# Substitutions in a minibinder against a bacterial pyrophosphokinase

Target, 2-amino-4-hydroxy-6-hydroxymethyldihydropteridine pyrophosphokinase from Rhodobacterales: MFFDKSHLVALGGNMPSAKGESVETLRAALDRIASSGCELLAVSRFYRTPCFPPGAGPDYVNAAARIACDAAPEAVLNLLHRVEAEFGRERVKRWGQRTLDLDLIGAGDAVLPDAATYQAWHDLAPDAQQSEAPDRLILPHPRMHERAFVLVPLADVAPEWRHPVLGRTVVEMRDALPDDALSEVVAL

Starting minibinder: MKRSDYYSSRDYKAIEELETYKGDPEKLLDRYGIESSQDFNQLYRAAYEEGNTEAYNKLKELLQ

Predicted structure:
Amino acid sequence: MFFDKSHLVALGGNMPSAKGESVETLRAALDRIASSGCELLAVSRFYRTPCFPPGAGPDYVNAAARIACDAAPEAVLNLLHRVEAEFGRERVKRWGQRTLDLDLIGAGDAVLPDAATYQAWHDLAPDAQQSEAPDRLILPHPRMHERAFVLVPLADVAPEWRHPVLGRTVVEMRDALPDDALSEVVAL
Amino acid sequence: MKRSDYYSSRDYKAIEELETYKGDPEKLLDRYGIESSQDFNQLYRAAYEEGNTEAYNKLKELLQ
Repeated sequence: MFFDKSHLVALGGNMPSAKGESVETLRAALDRIASSGCELLAVSRFYRTPCFPPGAGPDYVNAAARIACDAAPEAVLNLLHRVEAEFGRERVKRWGQRTLDLDLIGAGDAVLPDAATYQAWHDLAPDAQQSEAPDRLILPHPRMHERAFVLVPLADVAPEWRHPVLGRTVVEMRDALPDDALSEVVAL
Repeated sequence: MKRSDYYSSRDYKAIEELETYKGDPEKLLDRYGIESSQDFNQLYRAAYEEGNTEAYNKLKELLQ
């Protein structure tokens, strides 16, 4: 059986860049990914989601893409980090507003680094290595199934992608979220 | 029924642990997979809506 080796990417940001406002910034990031030897197989609509507290900063723009790269997931993640850096990911504060965040969400049925390690991070096993941040790629993204701002755009490009650990499709995971959370993700 | 289904049980676990956590809050956030600023923003909102003043204030200090 041949499996599609496509990668799922989430995009977000709430600060302008040299390329323009957040929609233009995300579009430029997609173009940059495409110029790096990846193919954009599908690109979602753009969505607006709220920034808390109201009025503290611009609302976020979110999107998702399904891309084909002849590269291992770790190499794709490294590409995403380089694209972020090119868009002036300026760090006055670690947790402030962002020009661009790119997340690798999934790659086919890959479970990285391995099933047991993935399950431990997914379950948040308490304090197993509390001084160690993960220095390895955890894939699928351990929070993707909990995020309306990821799942709503992702359903535009990969509705039938099945989470290899949870056994649920993107649409099923999206529809499991509360209506209030889903209603905050507004198509532009 | 959970208090609110808006936010994941992982967000609520992070907030509960953060309330009494004596270590570096940044390391706790890393352990819960809080990587993007939007992830942080959602956690920050959850702490506010939960009424967990201690966790909220710890997160607010990281923004400053």

The site consists largely of target loops and combines aromatic residues (Phe52, Tyr60, Trp95) with charged ones (Arg94, Arg143, Glu146, Arg147). The 64-residue binder has four helices and starts with its third lying along Phe52, Tyr60 and Phe149 of the target. All structures and binding outcomes here come from computational prediction, with no assay behind them.

Each mutant is compared with the parent sequence, the best design up to that point. Substitutions are always in the binder. Residues numbered above 64 belong to the target, and lower-numbered target residues are identified as such.

## R10M/E26N/S37P/Q64E

Predicted binding is improved, and this mutant becomes the parent sequence. In helix 1, Arg10 pairs with Glu146 but sits near the positive Arg143. Met10 packs against both, which may relieve repulsion. Asn26 gives up a salt bridge to Arg94 but hydrogen-bonds to it and Trp95. In helix 3, Pro37 trades hydrogen bonds to Asp101 for packing on Trp95 and Gly96, while Glu64 gains a backbone hydrogen bond to Lys93. The individual contributions cannot be separated.

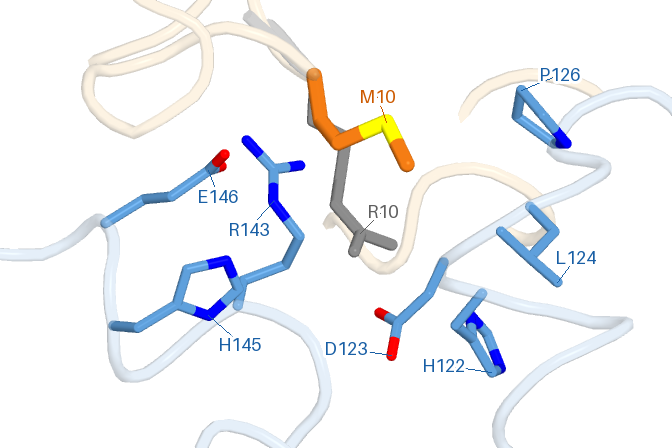
R10M near target Arg143 and Glu146, with the old side chain gray, the new one orange and target residues blue. Here and below, any dashes link polar atoms that lie close in one sampled model; some don't hold up in repeat predictions, and the text doesn't count them.

## Y7M/E64Q

Predicted binding is essentially unchanged, so the parent sequence stays. Neither residue at loop position 7 makes steady contact. Gln64 keeps the hydrogen bond to Lys93, which uses the backbone and so should not require a charged side chain.

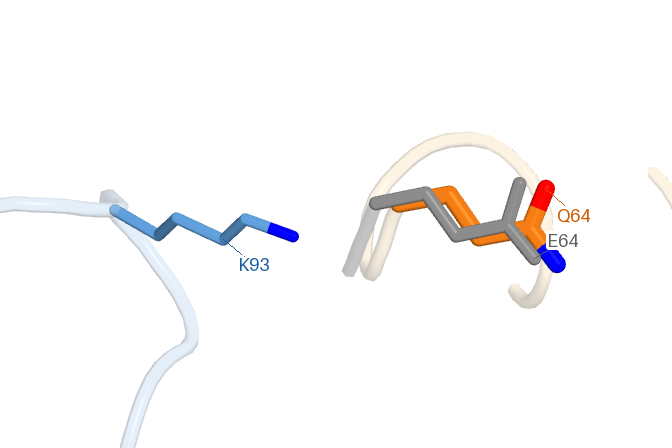
E64Q beside target Lys93.

## E17Q/D30E/N41I/R45N

This mutant is expected to be a far weaker binder and is dropped. It cannot be placed reliably on the target, so only the old contacts offer clues. Isoleucine cannot reproduce the hydrogen bond from Asn41 to the backbone of target Phe52, and asparagine lacks the charge that pairs Arg45 with Glu184. D30E lengthens the partner of Arg94, while Glu17 has no steady contact to lose.

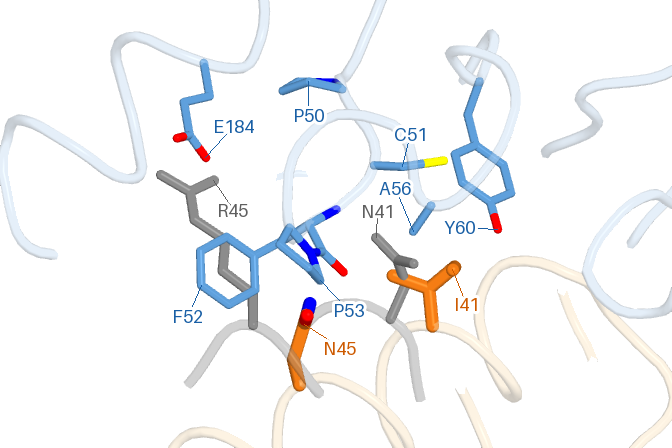
N41I/R45N near target Phe52, Tyr60 and Glu184.

## M10E/D11P

Predicted binding is reduced, and the parent sequence is retained. Glu10 puts a negative charge beside Glu146, and Pro11 forfeits the salt bridges from Asp11 to Arg143 and Arg147. Both changes plausibly spoil the charge match, and proline may also disturb helix 1.

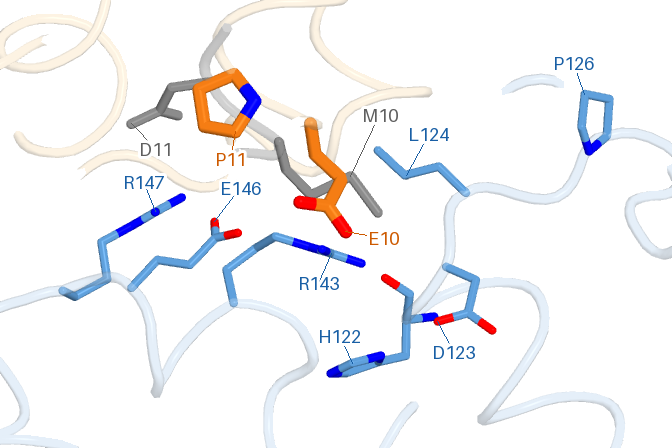
M10E/D11P near target Arg143, Glu146 and Arg147.

## Y32W/Q38F/F40Y/Q42E

The mutant is markedly inferior by the score and is discarded, with no dependable binding geometry. In the parent sequence, Gln38 hydrogen-bonds to target Thr49 and Asn62, which a phenylalanine side chain cannot do. That is one possible cause, but the other substitutions also alter contacting residues: Tyr32 at Arg143, Phe40 at Trp95 and Gln42 at Arg147.

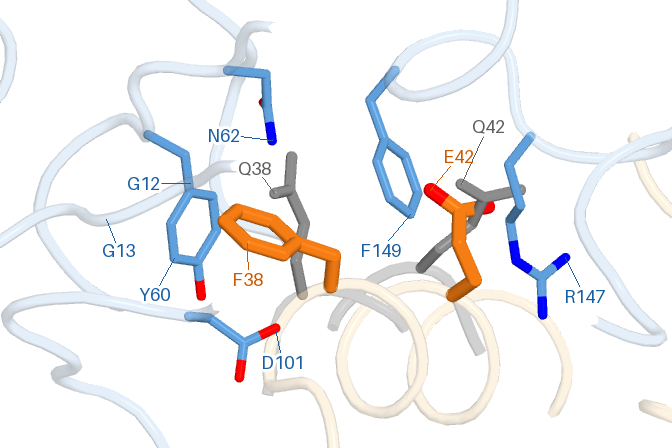
Q38F/Q42E near target Tyr60, Asn62, Arg147 and Phe149.

## Y6K/Q42I

This pair is predicted to boost binding and is carried forward. Tyr6, in the N-terminal loop, only grazes Glu146, whereas Lys6 lies against Asp180 and Ala181 and forms a salt bridge with Glu184. Ile42 keeps the contact with Arg147 and adds Phe149. A cation beside an acidic patch and a nonpolar group beside a ring could each help.

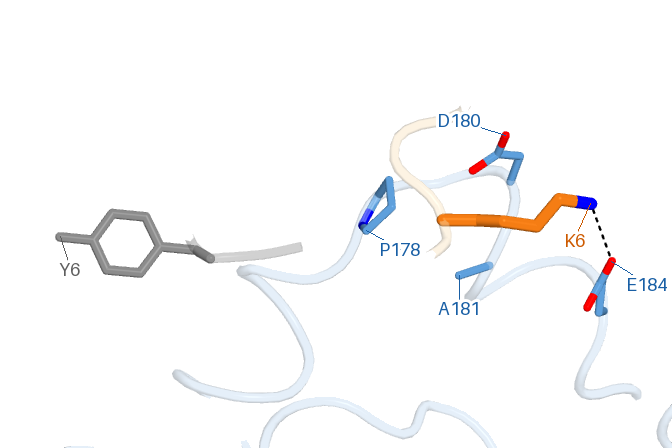
Y6K near target Asp180, Ala181 and Glu184, with the old binder overlaid on the new pose.

## S4L/F40I

A weaker binder is expected, so neither substitution is kept. Ser4 just brushes Asp180, and Leu4 finds no steady partner. Ile40 still packs on Trp95, though perhaps less well than a flat aromatic ring. Nearby in the binder's N-terminal loop, Asp5 loses Pro178 and Lys6 loses Ala181.

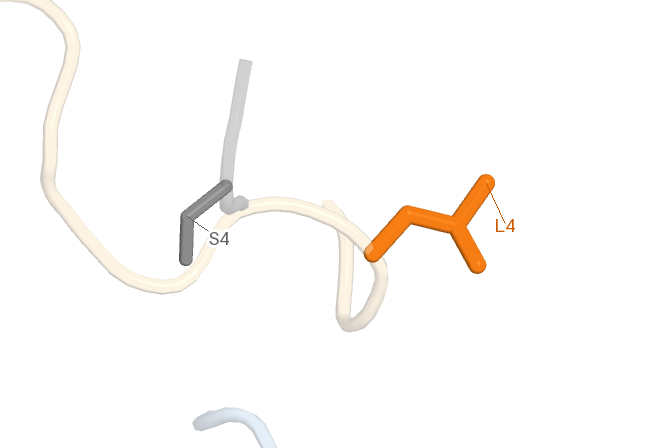
S4L, with the old binder overlaid on the new pose and no target residue close enough to draw.

## D5K/S9D/L28V/E35W

This mutant is superior by the score and replaces the parent sequence. Glu35, in the loop before helix 3, hydrogen-bonds to His141 but lies near the acidic Asp103. Trp35 instead packs against Trp121, Pro134, Ile138, His141 and Pro142, a largely nonpolar surface suited to a broad ring. Lys5 removes another like-charge pairing, with Asp180. Positions 9 and 28 make no steady contact, so better packing and less repulsion are the likeliest explanations.

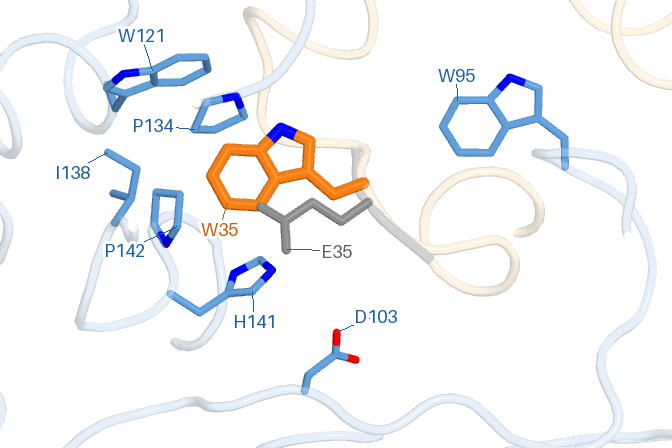
E35W among target Trp121, Pro134, Ile138, His141 and Pro142.

## F40K/N41Y/Y48E/E64Q

These substitutions are predicted to diminish binding and are set aside. Tyr41 packs on target Cys51, Phe52 and Tyr60 but loses the hydrogen bond to the Phe52 backbone. Lys40 and Glu48 still touch target Trp95 and Phe52, respectively, though charged groups probably suit those rings less than aromatic ones. Gln64 makes only marginal contact, and E64Q appeared earlier in a neutral mutant.

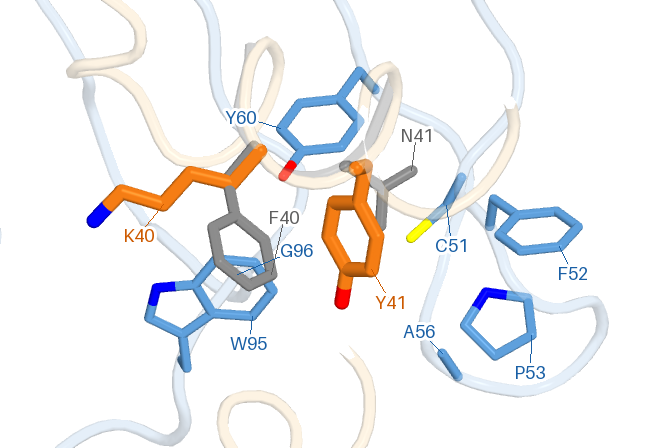
N41Y/F40K near target Phe52, Tyr60 and Trp95.

## S8Y/W35F/F40I/Y48R

Predicted binding is sharply reduced, leaving the parent sequence in place. The smaller Phe35 loses nearly all the packing of Trp35, suggesting that an aromatic ring alone is insufficient. Tyr8 exchanges the hydrogen bonds from Ser8 to Arg143 and Glu146 for contact with Leu177 and Pro178, and Asp11 loses its salt bridge to Arg143. Ile40 and Arg48 keep their aromatic partners.

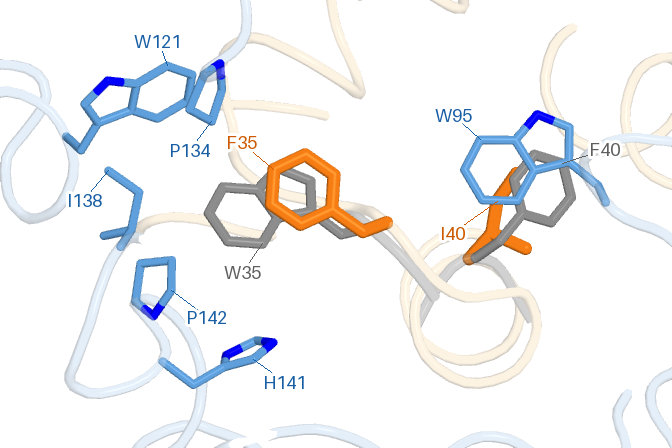
W35F/F40I near target Trp95, Trp121 and Pro134.

## R31I/E50A/N52A/E61A

The mutant is expected to be a stronger binder and is adopted as the parent sequence. In helix 2, Arg31 packs only on Gln129, whereas Ile31 fits against Trp121, Ala128, Ser131 and Glu132. Binder Glu17 also gains a hydrogen bond to the Ala128 backbone, despite approaching the acidic Asp127. The compact isoleucine may let this target segment settle closer. The three alanines make no steady contact, although indirect effects remain possible.

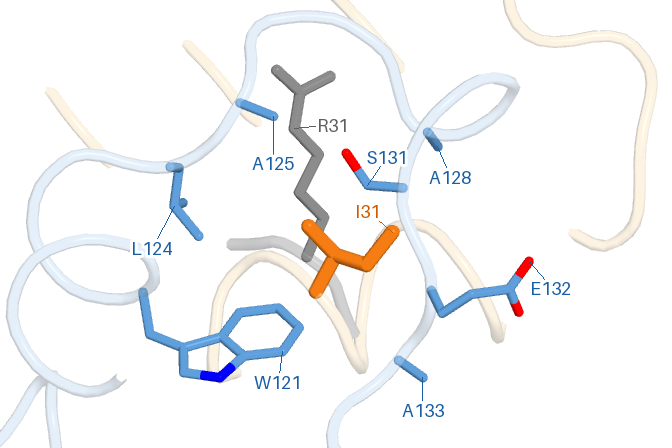
R31I among target Trp121, Ala128, Ser131 and Glu132.

## K6R/M10S/L29E/I34H

Predicted binding is greatly reduced, and the mutant is not kept. Arg6 preserves the Glu184 salt bridge but loses packing on Asp180 and Ala181. Ser10 swaps packing on Leu124 and Arg143 for hydrogen bonds to Arg143 and Glu146. Glu29 puts a charge against Trp95, and His34 touches Trp121 where Ile34 had only glancing contacts. The new interactions apparently do not offset the loss of nonpolar surface.

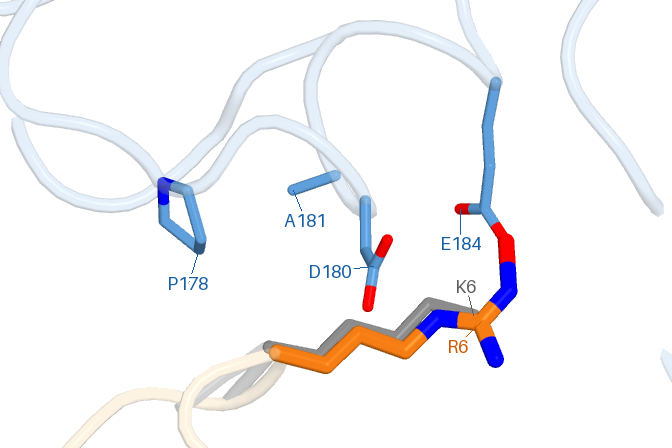
K6R near target Asp180, Ala181 and Glu184.

## K5R/D11G/E17D/Y44L

By the score this mutant is inferior, so the parent sequence stands. Gly11 loses both arginine salt bridges, as Pro11 did. Asp17 no longer hydrogen-bonds to Ala128, probably because it is shorter than glutamate. Arg5 packs on Pro178 and Leu44 remains on target Phe52, making the lost polar contacts the more evident explanation.

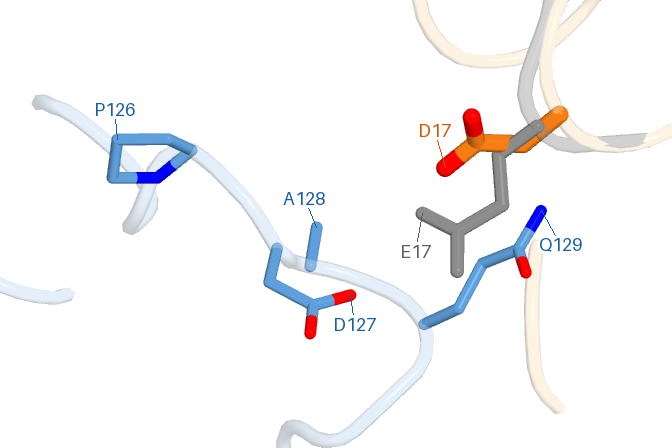
E17D near target Asp127 and Ala128.

## K5L/E17Y/D30E/I34E

A much weaker binder is expected, and the set is rejected. Tyr17 packs on Pro126 and Asp127 but gives up the hydrogen bond to Ala128. Glu30 loses the Arg94 salt bridge despite keeping its charge, which suggests that side-chain length matters. Glu34 has no steady partner, and the packing of Leu5 on Pro178 evidently does not compensate.

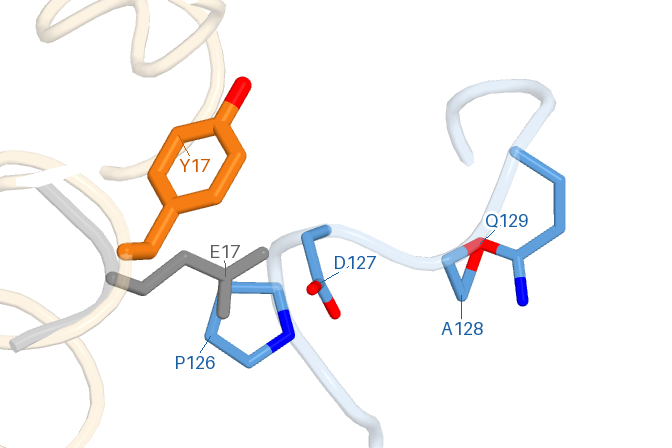
E17Y near target Pro126, Asp127 and Ala128.

## D11A/K27L/I42L/R45L

These substitutions are predicted to diminish binding severely and are not retained. The modelled complex is too uncertain to read new contacts. Three polar anchors are replaced by nonpolar groups: Asp11, paired with Arg143 and Arg147; Lys27, hydrogen-bonded to the Ala128 and Ser131 backbones; and Arg45, paired with Glu184. Their removal seems more consequential than the conservative I42L at Phe149.

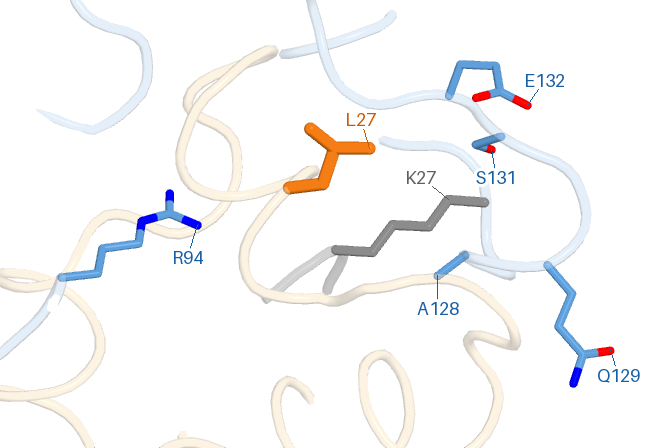
K27L near target Ala128 and Ser131, with the mutant overlaid on the parent's pose.

## M10L/D30L/P37A/N41H

The mutant is far inferior by the score, and the parent sequence is kept. Leu30 retains Ala133 but cannot form the Arg94 salt bridge. His41 hydrogen-bonds to target Tyr60 and the Trp95 backbone while losing target Phe52. Ala37 loses contact with Asp101, and Leu10 shifts from Leu124 to Ala125. These losses may add up.

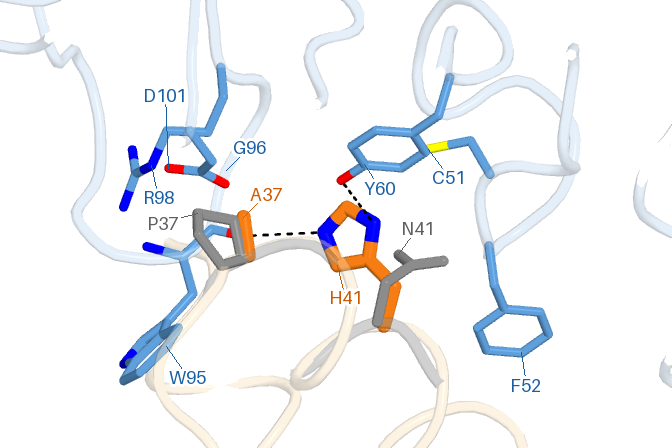
N41H/P37A near target Phe52, Tyr60, Trp95 and Asp101.

## L29K/I34R/N41V/E64K

Predicted binding is strongly reduced, so this mutant is discarded. Arg34 gains a salt bridge to Asp103 and hydrogen bonds to Leu104 and His141. However, Lys29 leaves Trp95, Lys64 leaves Lys93, and Val41 loses the hydrogen bond to target Phe52. Binder Asn26 also releases Arg94 and Trp95, suggesting that a weakened hold on this loop outweighs the gains.

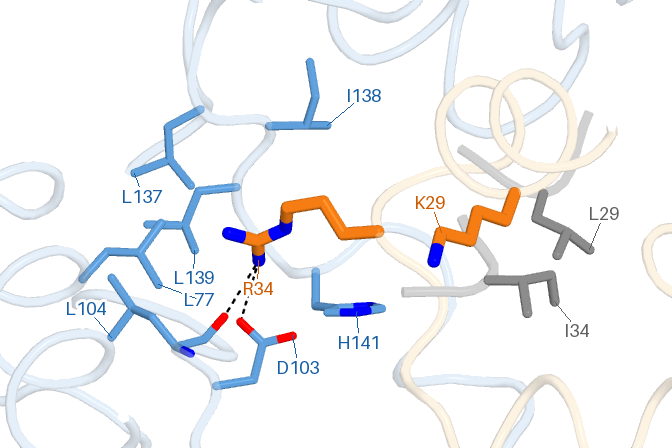
I34R/L29K near target Asp103, Leu104 and His141, with the old binder overlaid on the new pose.

## Final design and the target's preferences

The best design is the R31I/E50A/N52A/E61A mutant, which also carries R10M/E26N/S37P/Q64E, Y6K/Q42I and D5K/S9D/L28V/E35W. It is expected to be a much stronger binder than the starting design, and its interface is modelled with confidence.

Final minibinder: MKRSKKYSDMDYKAIEELETYKGDPNKVLDIYGIWSPQDFNILYRAAYEAGATEAYNKLKALLE

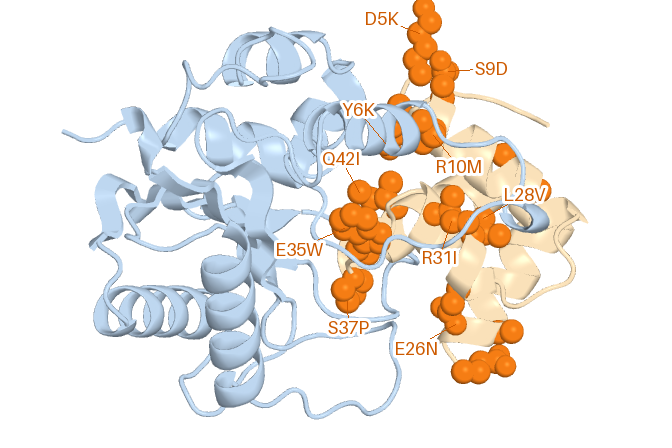
The final complex, with the target pale blue, the binder pale orange and side chains that differ from the start as orange spheres.

Because substitutions come in groups, preferences at single positions remain inferences. The predictions favor nonpolar side chains of particular shapes: a broad Trp35 on Ile138, His141 and Pro142, a compact Ile31 beside Trp121, Ile42 on Phe149, and Met10 on Leu124 and Arg143. They also favor keeping Leu29 and Phe40 on Trp95, and Tyr44 and Tyr48 on target Phe52.

Around this packing, the favored designs pair Asp11 with Arg143 and Arg147, Asp30 with Arg94, and Lys6 and Arg45 with Glu184. They retain hydrogen bonds from Ser8 to Arg143 and Glu146, from Glu17 and Lys27 to the backbone around Ala128, from Gln38 to target Thr49 and Asn62, and from Asn41 to the backbone of target Phe52.

The predictions argue against charged residues at binder positions 29 and 40, an acid at 10, a smaller ring at 35, and replacing Asp11, Asp30 or Asn41, since every mutant that changes one of those three is predicted to bind more weakly.